# Antibody loops against the strands and helix of a bacterial protein

A lysine projects from one strand of the target, a bacterial cytoplasmic protein, and meets a glutamate in the heavy chain of an antibody Fv. Around it lie further strands, a helix and both ends of the target chain. All structures and outcomes here are computed predictions, not experimental measurements.

Target: MNYRLQIHRDGAHWGHFDCSGPDALQRMDAIAAQLPADQGFQLKRQKGVGEERILSSNADGLRVLASQIQYRDI

Starting design: VH: EVQLVQSGAEVKKPGSSVKVSCKASGYTFRDYSISWVRQAPGQGLEWMGEIVPYSGTAYYAQKFQGRVTITADESTSTAYMELSSLRSEDTAVYYCAREGDTPDPLEYWGQGTLVTVSS VL: NFMLTQPHSVSESPGKTVTISCTRSSGNIGDVFVQWYQQRPGSAPTTVIYRKDERPSGVPDRFSGSIDSSSNSASLTISGLKTEDEADYYCQSFDGSSVELVFGGGTKLTVL

Antibody residues are marked heavy or light and numbered sequentially along each chain. Each variant is made from the running best and compared with it.

## Charged residues on the strands

Q: Light Val32, in CDR-L1, only grazes target Glu51 and Arg53. What does V32F do?

A: It ranks higher and becomes the running best. Phe32 rests against target Glu51 and Glu52, with a backbone hydrogen bond to Arg53. The ring probably covers surface that valine cannot reach. Light Asp31 now lies near the similarly charged target Glu52.

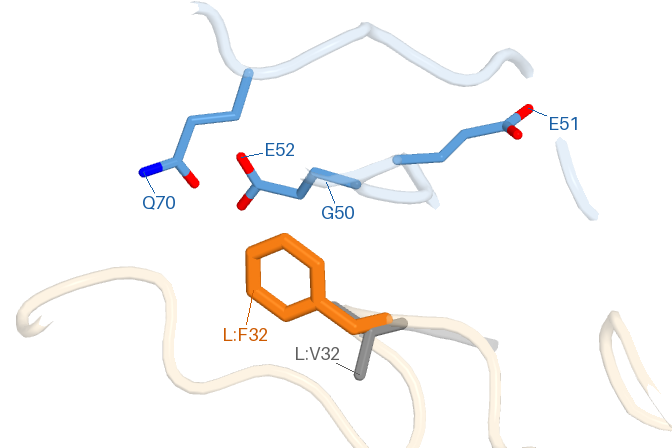
Light V32F, with the old side chain gray, the new one orange, and target Gly50, Glu51, Glu52 and Gln70 blue. The close-ups each come from a single predicted structure, whose polar contacts are dashed; the text follows the consensus of the predictions, so the two can differ.

Q: Heavy Glu99, in CDR-H3, forms a salt bridge with target Lys47. How does E99W fare?

A: It ranks far lower and is dropped. No reliable pose emerges, but tryptophan cannot form that salt bridge and may be too bulky.

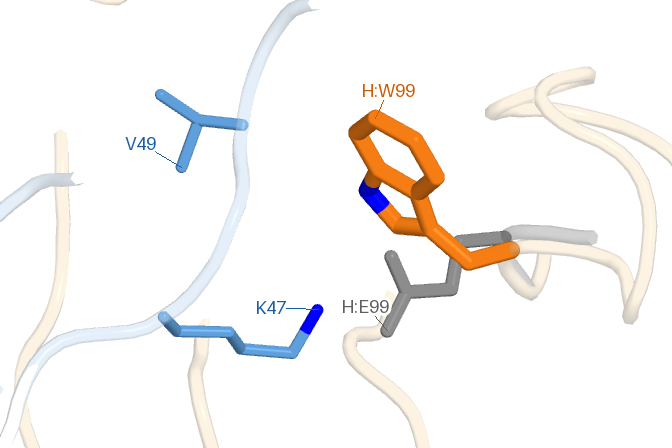
Heavy E99W laid onto the earlier pose, beside target Lys47 and Val49.

Q: Light Asp31 sits near target Glu52 and pairs backbone to backbone with Arg53. What follows from D31R?

A: The variant ranks higher and is carried forward. Arg31 keeps the backbone bond and forms a salt bridge with target Glu52, so repulsion has probably become attraction.

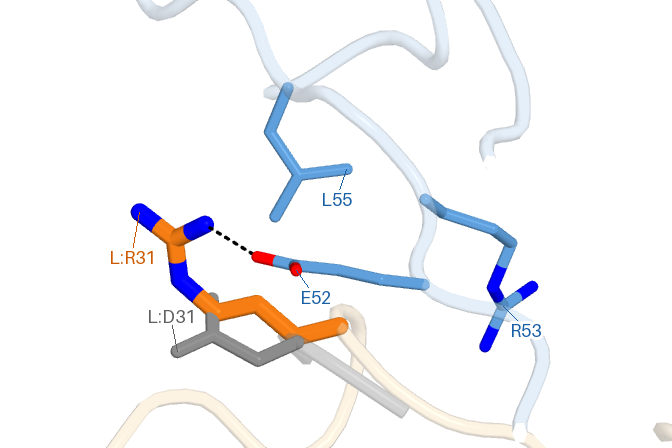
Light D31R with target Glu52, Arg53 and Leu55.

## Heavy-chain loops beside the helix

Q: In CDR-H2, heavy Tyr54 lies against target Leu25, Met28, Asp29, Arg45 and Ile74, hydrogen bonding to Asp29 and Arg45. Heavy Ser55 also touches Ile74. What happens with Y54K and S55Y together?

A: The pair ranks lower and is not kept. Lys54 touches target Leu25 and forms a salt bridge with Asp29, while Tyr55 takes over the hydrogen bonds and much of the packing. Neither reaches target Met28, and contacts shift elsewhere. This variant alone cannot separate the two mutations.

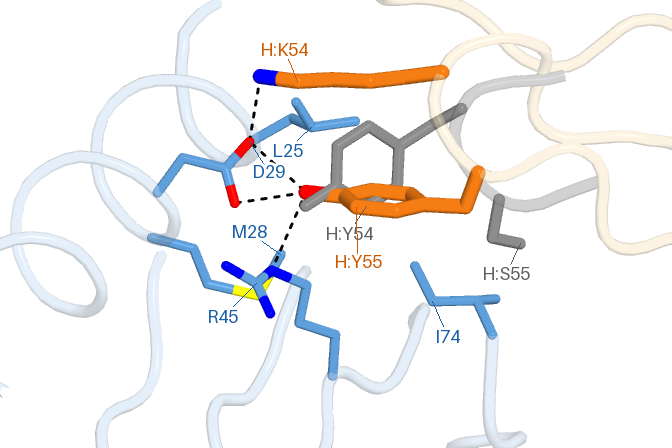
Heavy Y54K and S55Y with target Leu25, Met28, Asp29, Arg45 and Ile74.

Q: Heavy Ser55 contacts Ile74, the target's last residue. What about S55I?

A: It ranks far lower, so serine stays. Ile55 still touches target Ile74, but heavy Val52 no longer does, and heavy Tyr54 loses its Met28 contact and Arg45 hydrogen bond. Branching close to the backbone may crowd these neighbours.

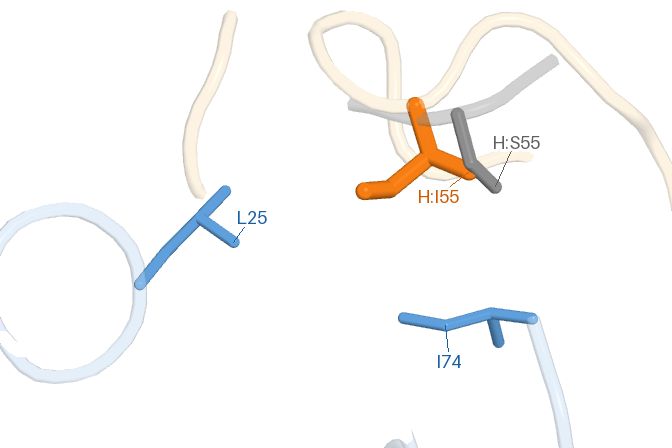
Heavy S55I with target Leu25 and Ile74.

Q: Starting from the same contact with target Ile74, how does heavy S55Y fare alone?

A: It ranks about the same and is not adopted. Tyr55 adds packing against target Leu25, Met28 and Arg45 and a hydrogen bond to Asp29, while heavy Tyr54 loses Met28 and heavy Val52 loses Ile74. Unlike isoleucine, tyrosine seems to repay what it displaces. This points to Y54K as the costly mutation in the earlier pair.

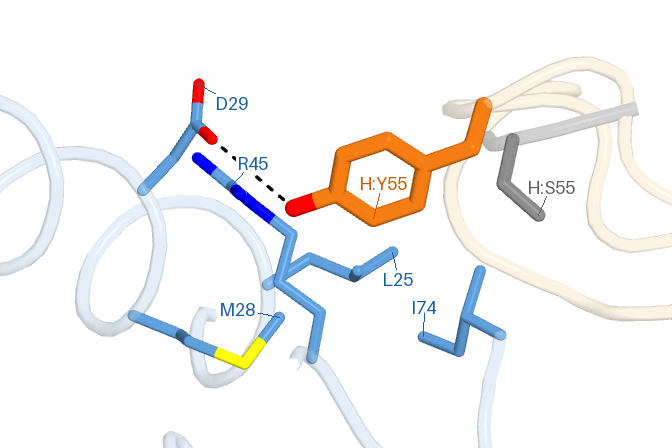
Heavy S55Y with target Leu25, Met28, Asp29, Arg45 and Ile74.

Q: Heavy Asp31, in CDR-H1, makes a backbone hydrogen bond to target Tyr3. What does D31N change?

A: The design ranks lower, and aspartate remains. The pose shifts, with Asn31 hydrogen bonding to target Asp23 and touching Gln26. Heavy Tyr32 leaves target Met1, and heavy Val52 leaves Lys47 and Ile74. Those losses probably outweigh the gains.

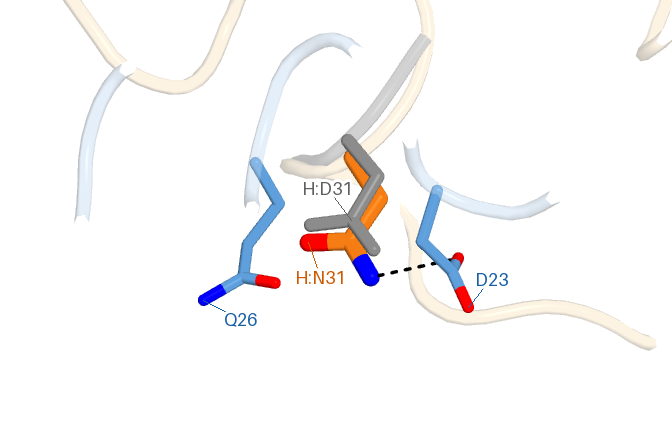
Heavy D31N with target Asp23 and Gln26, the old binder laid onto the new pose.

## The strand facing CDR-H3 and the light chain

Q: Heavy Pro103 lies on target Gly48, Val49 and Gly50, while heavy Asp104 skims Val49, Gly50 and Glu51. How do P103E and D104T fare together?

A: They rank far lower and are discarded. The model cannot place this variant with confidence. Proline may suit the glycine-rich surface better than a flexible, charged glutamate, but neither mutation is tested alone.

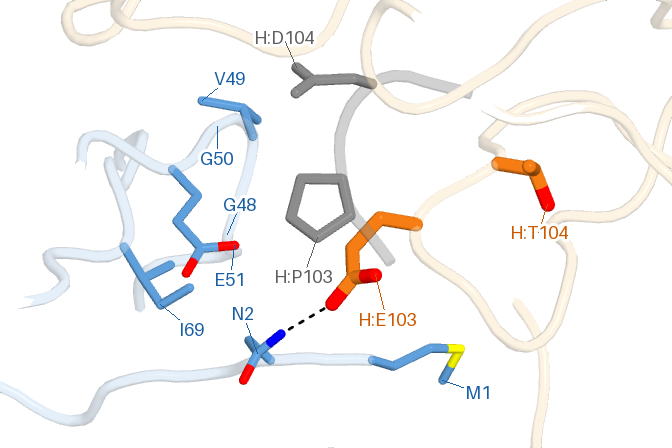
Heavy P103E and D104T with target Gly48, Val49, Gly50, Glu51 and Ile69.

Q: Light Phe32 rests against target Glu51 and Glu52. What is the effect of F32H?

A: The ranking is essentially unchanged, and phenylalanine stays. His32 keeps only the Glu52 packing, while heavy Ser33 gains a hydrogen bond to target Lys47 and heavy Pro103 reaches Ile69. Either ring appears adequate here.

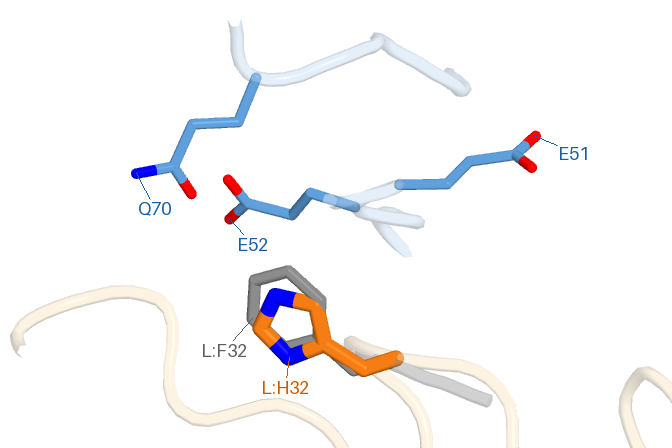
Light F32H with target Glu51, Glu52 and Gln70.

Q: Heavy Asp104 makes only glancing contact with target Val49, Gly50 and Glu51. Light Val99, in CDR-L3, sits against target Val49 and Arg72. What do heavy D104A and light V99K do?

A: Together they rank higher, and both join the running best. Lys99 keeps valine's contacts and adds a hydrogen bond to the backbone of target Tyr71, although light Gly96 loses its bond to Gln70. Ala104 hardly touches the target but removes a negative charge near Glu51. Either mutation, or both, could explain the gain.

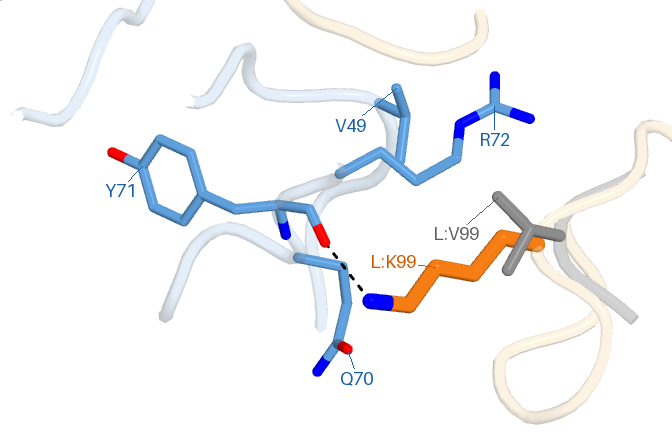
Light V99K with target Val49, Gln70, Tyr71 and Arg72.

## CDR-H2 and the wider contact surface

Q: Heavy Tyr59 lies against target Arg72 and hydrogen bonds to the backbone of Asp73. Where does Y59N rank?

A: It ranks far lower, so tyrosine is retained. Asn59 scarcely reaches target Arg72 and misses Asp73, and heavy Thr57 loses its hydrogen bond to the Ile74 backbone. Asparagine is probably too short to do the same job.

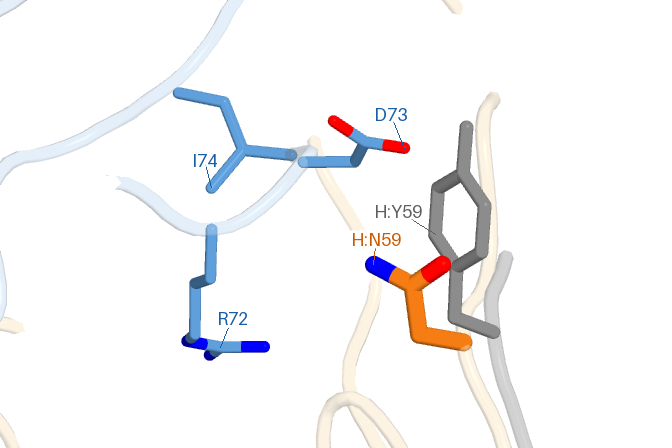
Heavy Y59N with target Arg72, Asp73 and Ile74, the old binder laid onto the new pose.

Q: Heavy Tyr54 spans the target's helix, Arg45 and Ile74, while light Phe32 covers Glu51 and Glu52. What comes of heavy Y54R with light F32M?

A: This variant ranks far lower and is set aside. There is no dependable pose to inspect. Arginine might be repelled by target Arg45, and the result fits the apparent cost of Y54K, but F32M may also contribute.

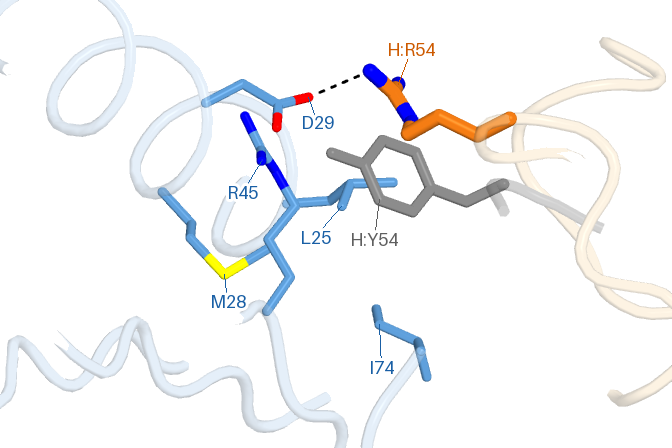
Heavy Y54R with target Leu25, Met28, Asp29, Arg45 and Ile74.

Q: Heavy Val52 touches target Lys47 and Ile74, and light Phe94 touches Val49, Gly50 and Gln70. How does heavy V52E with light F94Y compare?

A: The combination ranks far lower, and neither mutation is kept. Glu52 gains a salt bridge with target Arg72, but Tyr94 retains only Val49. Heavy Thr57 also loses target Ile74, and heavy Tyr54 loses Met28. Disturbed packing from either mutation may outweigh the new charge pair.

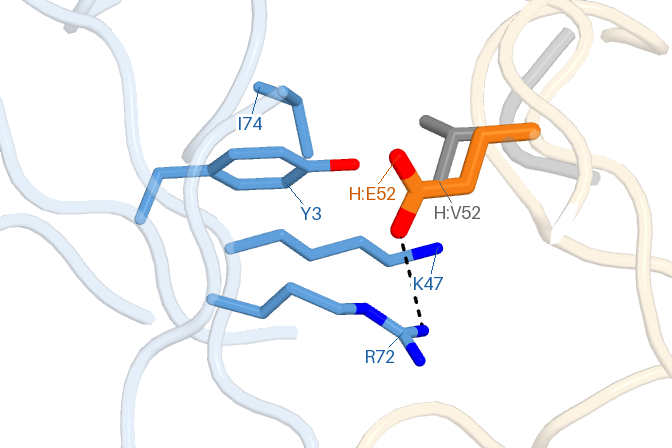
Heavy V52E with target Tyr3, Lys47, Arg72 and Ile74.

Q: Heavy Asp31 bonds to target Tyr3 through its backbone. What does D31I do?

A: It ranks about level, leaving the running best unchanged. Ile31 preserves that bond and adds contact with target Leu25. The charge thus seems dispensable, and the cost of D31N more likely reflects its shifted pose.

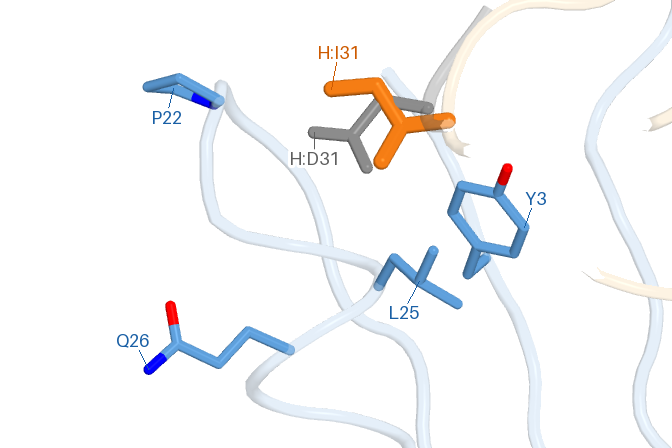
Heavy D31I with target Tyr3, Pro22, Leu25 and Gln26.

Q: Light Phe33 leans on target Glu51 and Arg53. What happens with F33Y?

A: It ranks about the same and is not carried forward. Tyr33 makes the same contacts, suggesting that the hydroxyl adds little to the ring.

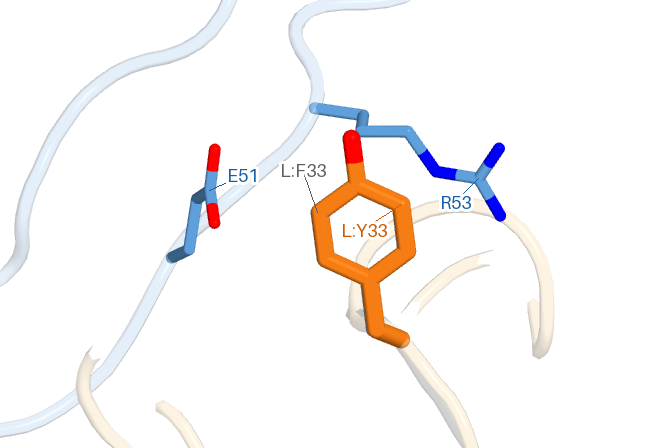
Light F33Y with target Glu51 and Arg53.

## The whole interface

The overall best carries light D31R, V32F and V99K with heavy D104A. It ranks far higher than the start, and its interface is predicted with confidence.

Final design: VH: EVQLVQSGAEVKKPGSSVKVSCKASGYTFRDYSISWVRQAPGQGLEWMGEIVPYSGTAYYAQKFQGRVTITADESTSTAYMELSSLRSEDTAVYYCAREGDTPAPLEYWGQGTLVTVSS VL: NFMLTQPHSVSESPGKTVTISCTRSSGNIGRFFVQWYQQRPGSAPTTVIYRKDERPSGVPDRFSGSIDSSSNSASLTISGLKTEDEADYYCQSFDGSSKELVFGGGTKLTVL

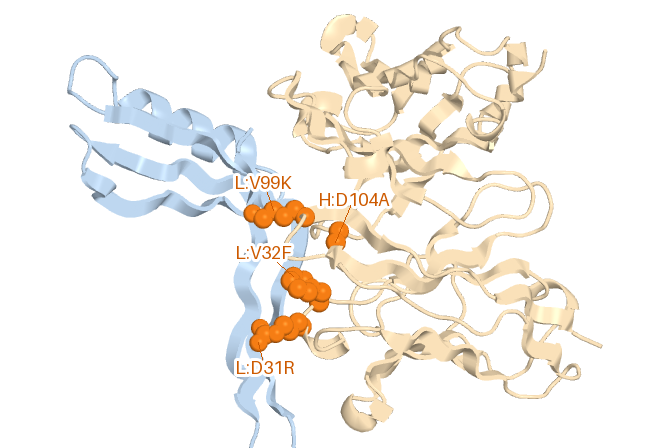
The final complex, with the target pale blue, the binder pale orange and side chains that differ from the start as orange spheres.

On the heavy chain, the predictions favor a glutamate at 99 opposite target Lys47, a tyrosine at 54 against the helix and Arg45, and a tyrosine at 59 reaching Arg72 and Asp73. Position 55 accepts serine or tyrosine, and position 31 accepts aspartate or isoleucine.

On the light chain, they favor arginine at 31 facing target Glu52, a ring at 32, and either phenylalanine or tyrosine at 33. Light Lys99 and heavy Ala104 are supported as a pair. Heavy Val52, heavy Pro103 and light Phe94 appear worth keeping for their nonpolar packing, though the evidence comes only from double mutations.

For predicted binding, avoid an acidic side chain facing target Glu52, tryptophan at heavy 99, isoleucine at heavy 55, asparagine at heavy 31 or 59, and probably a positive charge at heavy 54. New polar contacts appear to help most when the surrounding packing stays intact.